Substitutions in a nanobody against a bacterial DUF982 domain-containing protein

The site on this bacterial DUF982 domain-containing protein posed a problem of mixed chemistry. Its mostly helical surface placed phenylalanine, leucine and valine side chains beside glutamates and amides, so a binder had to cover the nonpolar groups without leaving their polar neighbours short of water or hydrogen-bond partners. All structures and outcomes described here were computed rather than measured.

Target sequence: MDRLQFEVPVRIAPAPGLPVEEIYSVEQALDFLQNWPARRQGKIHEAAFNACFGATVDVVKTEDACRAFMTFCRVSGLLAKDMMVPGKRGGEARGLRI

Starting nanobody: EVQLVESGGGLVQAGGSLRLFCAASGFTSDFIYSAWLRQAPGKRREWVALIASSGFISYADSVKDRFTISRDNAKNTVSLQMNSLKPEDTAIYFCARRTSFGRTLWGQGTQVTVSS

Residues were numbered sequentially along each chain, with no antibody numbering scheme. In the starting model, binder Tyr33, Ala35, Trp47, Leu50, Ala52 and Phe56 gathered around target Phe49 and Phe53, while framework Leu37 and Trp106 covered target Val57. Binder Ser53 hydrogen-bonded to target Gln34, binder Ser58 did so to target Glu46 and Asn50, and binder Arg98 formed a salt bridge with target Glu27. Each variant was made from and compared with the baseline, the best design up to that point.

F56W, in CDR2, was predicted to be a neutral change. Binder Phe56 had rested against target His45, Glu46 and Phe49, whereas the tryptophan met Lys43 and Glu46 in a shifted pose. Binder Tyr33 lost its hydrogen bond and binder Trp47 reached target Gly54 and Val59, among other exchanges that may have cancelled out. Phe56 was retained.

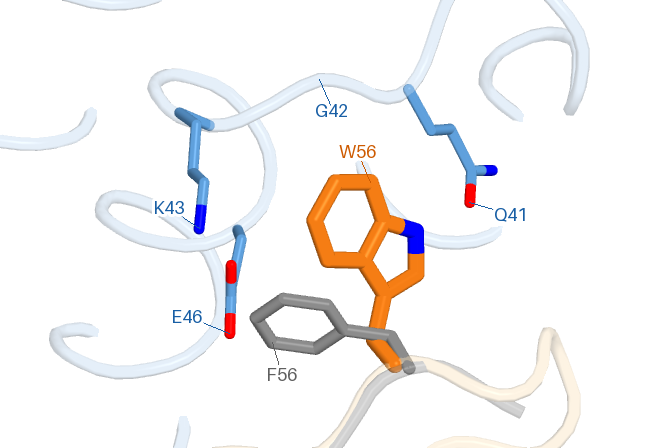
F56W near target Lys43 and Glu46, with the old binder laid onto the new pose, the old side chain gray, the new one orange and target residues blue. Throughout, dashed lines are the polar contacts of just the one model drawn; a bond that most other predictions lack is treated as absent in the text.

Computed scoring placed T104M, in CDR3, level with the baseline. Threonine had only grazed target Thr56 and Val57. The longer methionine settled against Val57, but binder Arg98 lost its contact with Thr56, perhaps offsetting the gain.

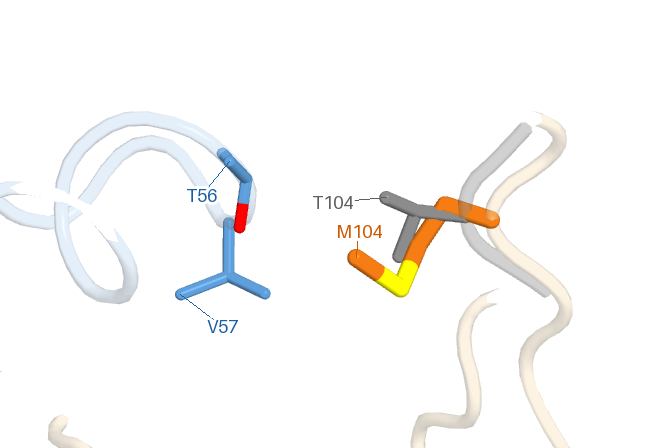
T104M beside target Thr56 and Val57.

The Y33W variant, in CDR1, was expected to be less able to bind. Tyrosine had lain against target Phe53 and hydrogen-bonded to Thr56. The variant could not be placed reliably on the target, so its contacts were unknown, although the larger ring may have been hard to accommodate.

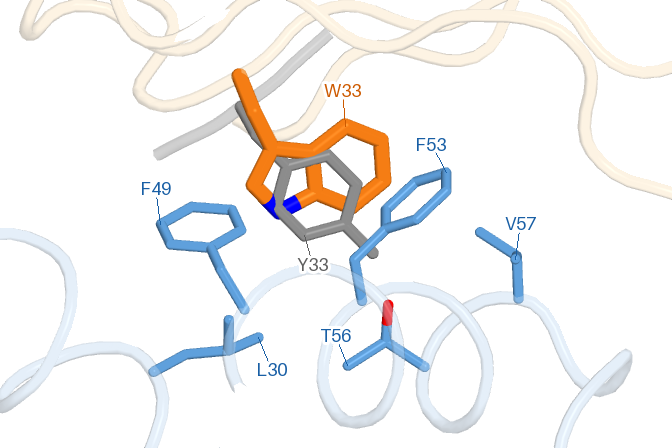
Y33W with target Leu30, Phe49, Phe53 and Thr56.

After Y33Q and A35G together in CDR1, the modelled interface was plausibly more stable. Binder Gln33 traded the tyrosine's contacts for packing on target Leu30 and Phe49 and hydrogen bonds to Gln34 and the Leu30 backbone. Gly35 kept little of the alanine's contact with target Phe53. The backbone of binder Ile32 gained a hydrogen bond to target Gln34, and binder Arg98 exchanged its salt bridge and Thr56 contact for a bond to the target Glu27 backbone and packing on Leu30. A flexible amide may have suited this partly polar spot, but neither substitution was tested alone. Both entered the baseline.

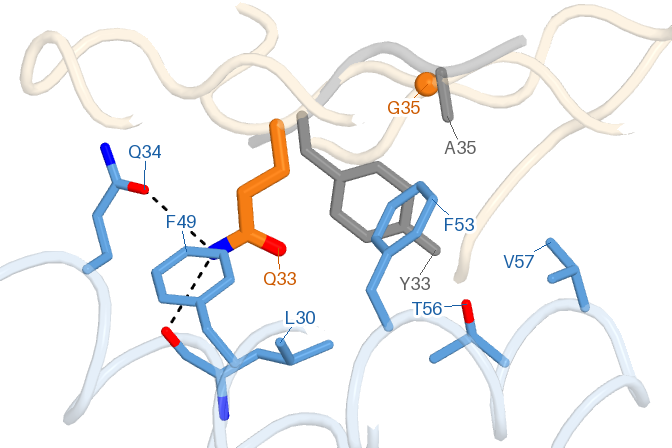
Y33Q and A35G with target Leu30, Gln34, Phe49 and Phe53.

In the predictions, the L50T variant seemed to bind far less strongly than the new baseline. Leu50 in CDR2 had spanned target Phe49 and Phe53, but the shorter, more polar threonine reached only Phe53. The hydrogen bonds from binder Ile32 and Gln33 also disappeared, suggesting that leucine helped to seat the neighbouring loop.

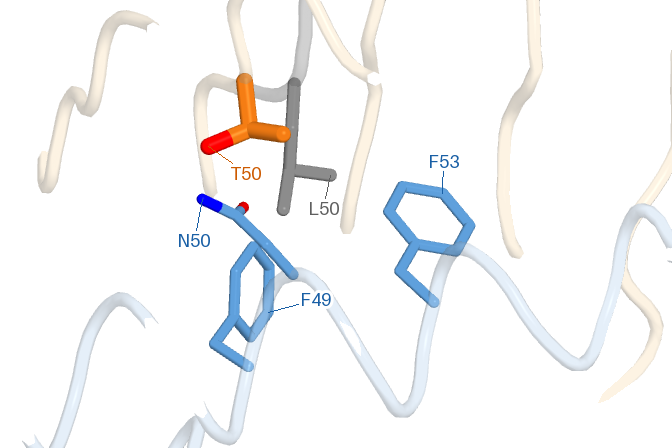
L50T facing target Phe49, Asn50 and Phe53.

S54D, in CDR2, amounted to a predicted setback. Serine had lightly brushed target Gln34, and aspartate lay more closely against it. That contact did not explain the loss, though partly shielding a carboxylate from water without a compensating charge could have been costly.

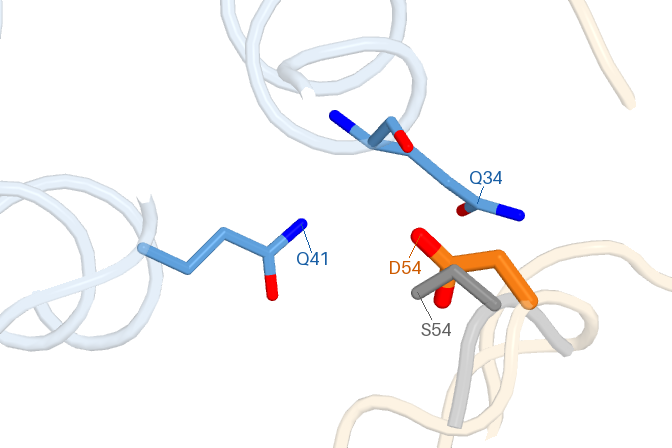
S54D near target Gln34 and Gln41.

G102A, in CDR3, scored level with the baseline in the calculations. Both residues made only marginal contact with target Glu27. Binder Ala52 regained contact with target Phe49, and the backbone of binder Phe101 hydrogen-bonded to target Asp31, without evident benefit.

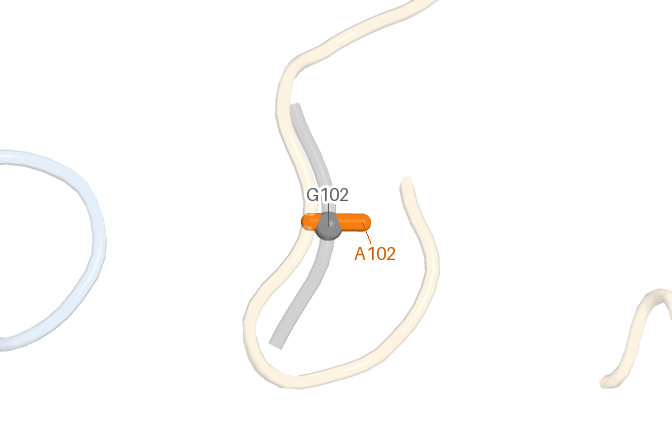
G102A, with no target residue close enough to be drawn.

The S100D variant was expected to leave the nanobody just as able to bind. This CDR3 serine had skimmed target Asp31, while aspartate found no lasting partner. Like charges may have kept apart, with little contact to lose.

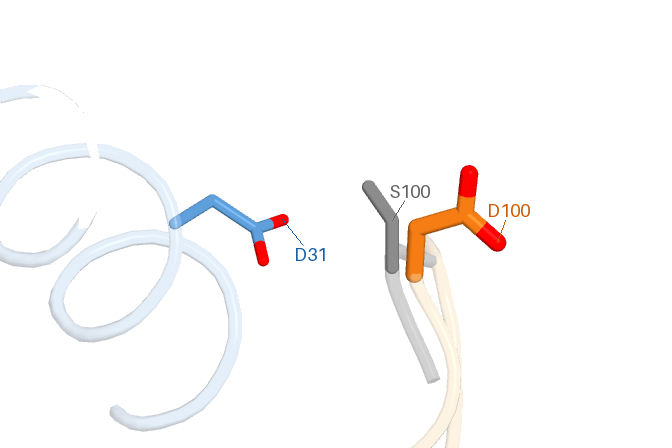
S100D and target Asp31.

With G102S, the modelled interface was plausibly as stable as before. The glycine's faint contact with target Glu27 gave way to no consistent contact, and binder Ala52 again met target Phe49. Small residues appeared interchangeable here, and the baseline stayed unchanged.

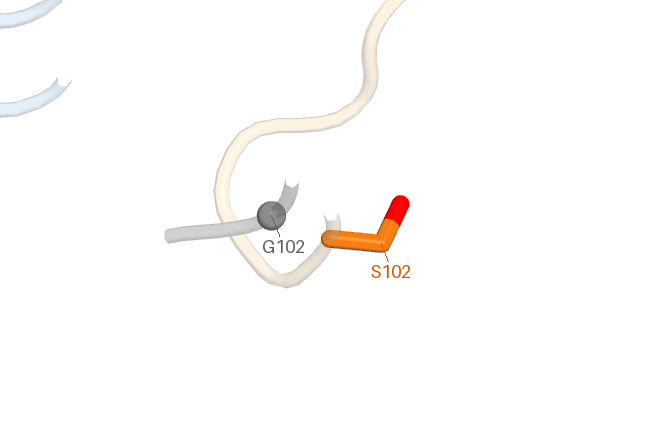
G102S, with no target residue within drawing distance.

The S54F variant appeared, by computation, to bind much less strongly than the baseline. Where serine had scarcely reached target Gln34, phenylalanine pressed against Gln34, Gln41 and Phe49, and binder Leu50 added contact with target Asn50. However, the backbone of binder Ile32 lost its hydrogen bond to Gln34. The ring may have crowded a polar arrangement worth more than the added packing.

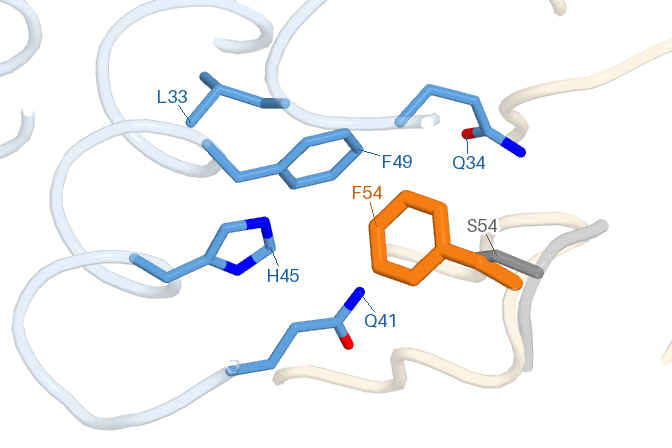
S54F among target Gln34, Gln41 and Phe49.

The predicted result for F56Y combined with A96V was a setback. Binder Tyr56 kept the phenylalanine's contacts with target Glu46 and Phe49, lost His45 and hydrogen-bonded to Asn50. In CDR3, Val96 leaned on target Val57, which alanine had hardly touched. Binder Ile32 lost its backbone bond to target Gln34, and binder Gln33 came away from target Leu30. This variant alone could not separate the two effects.

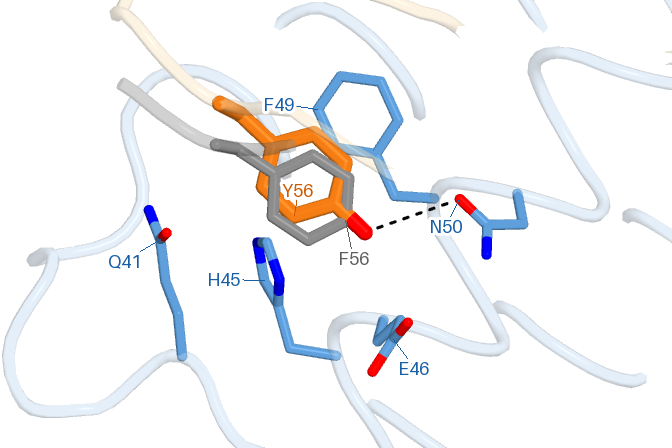
F56Y with target His45, Glu46, Phe49 and Asn50.

Computed scoring put F56Y alone far below the baseline. Tyrosine again exchanged target His45 for a hydrogen bond to Asn50, while the bonds from binder Ile32 to target Gln34 and from binder Gln33 to target Leu30 were lost. Accommodating the hydroxyl may have disturbed CDR1. The comparison suggested that A96V had softened the damage, but neither substitution was kept.

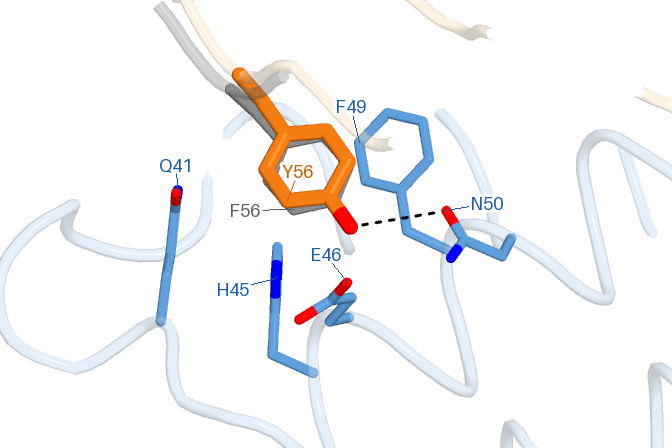
F56Y beside target Gln41, His45, Glu46, Phe49 and Asn50.

S54W was expected to leave the nanobody far less able to bind. Serine had sat just within reach of target Gln34, and no dependable pose emerged with tryptophan. Taken with the aspartate and phenylalanine results, this suggested that the position tolerated little more than a small side chain.

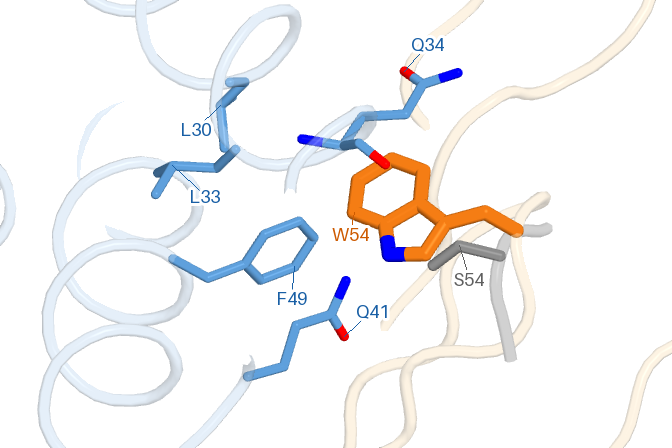
S54W near target Leu33, Gln34, Gln41 and Phe49.

After T104S, the predicted interface was plausibly about as stable as before. Threonine rested on target Thr56 in this baseline, and serine, lacking its methyl group, only grazed it. That packing apparently contributed little.

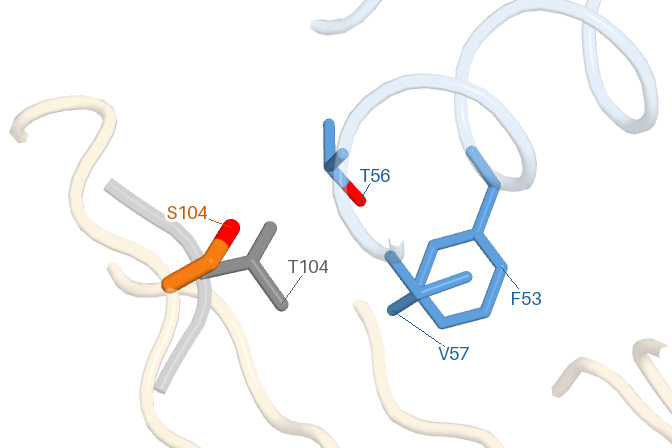
T104S with target Phe53, Thr56 and Val57.

The I32E variant, in CDR1, seemed in the models to bind more strongly than the baseline. Isoleucine had lain against target Gln34 and bonded to it through the backbone, whereas glutamate made a side-chain hydrogen bond. Binder Trp47 gained contact with target Val59, although binder Gln33 lost its hold on target Leu30 and binder Arg98 its bond to the target Glu27 backbone. A carboxylate is a good acceptor for an amide, which may explain the net gain. I32E joined the baseline.

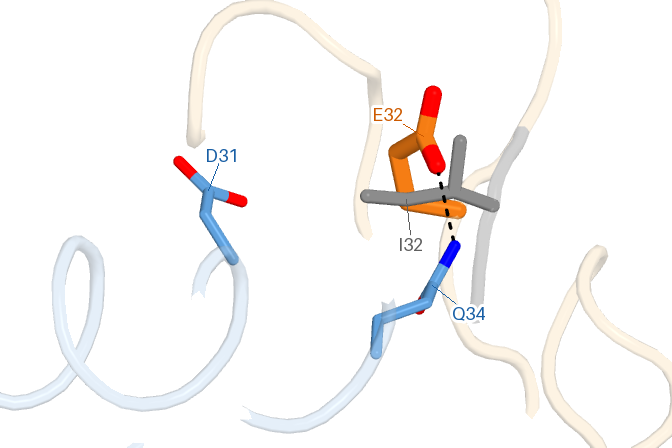
I32E beside target Asp31 and Gln34.

T104V came out as a predicted improvement and was carried forward. Valine, like threonine in this baseline, made only glancing contact with target Thr56 and Val57, so the contacts offered no explanation. Its combination of a compact, branched shape and no hydroxyl, which neither methionine nor serine shared, may have suited this edge.

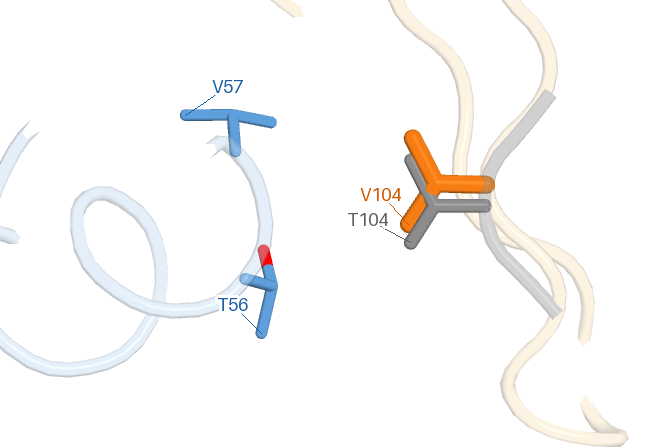
T104V beside target Thr56 and Val57.

The calculations placed G102R level with the baseline. Glycine had hardly reached target Glu27, while arginine lay against it and formed salt bridges with Glu27 and Asp31. Binder Trp47 also gained contact with target Phe53. The cost of desolvating and ordering a long charged side chain may have absorbed these gains, and the substitution was not kept.

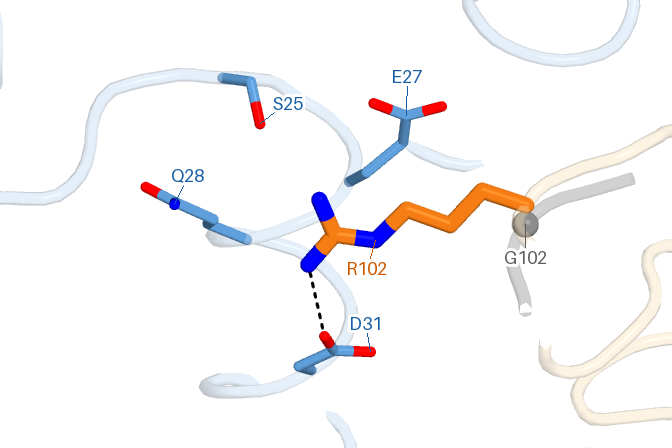
G102R near target Ser25, Glu27, Gln28 and Asp31.

The best design overall carried I32E, Y33Q, A35G and T104V. It was predicted to be far better than the starting nanobody, and its interface was modelled with confidence.

Final nanobody: EVQLVESGGGLVQAGGSLRLFCAASGFTSDFEQSGWLRQAPGKRREWVALIASSGFISYADSVKDRFTISRDNAKNTVSLQMNSLKPEDTAIYFCARRTSFGRVLWGQGTQVTVSS

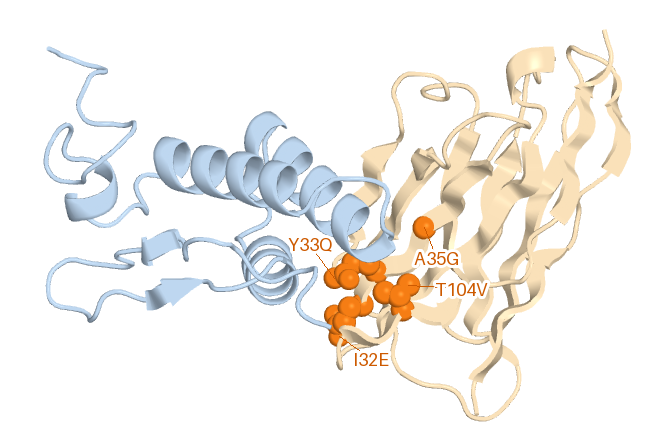
The whole final complex, with the target pale blue, the binder pale orange and side chains that differ from the start as orange spheres.

For this target, the predictions favored a nonpolar centre bordered by well-placed hydrogen bonds. Binder Leu50 covered target Phe49 and Phe53, and binder Phe56 lay across target His45, Glu46 and Phe49. Target Gln34 was the main polar anchor, engaged by binder Glu32, Gln33 and Ser53, with Gln33 favored in combination with Gly35. Binder position 54 did best as a small serine and position 104 as valine. Binder Ser58 bonded to target Glu46 and Asn50, and framework Leu37, Arg45, Trp47 and Trp106 covered the patch formed by target Val57 and Val59, although these binder residues and Ser53 were never varied.

The predictions disfavored bulk or negative charge at binder position 54, threonine at 50, tyrosine at 56 and tryptophan at 33. Substitutions at 100 and 102 made little difference, even when they added salt bridges. Several of the largest losses coincided with broken hydrogen bonds between CDR1 and target Gln34, so the models favored keeping that amide well partnered over adding contacts around it.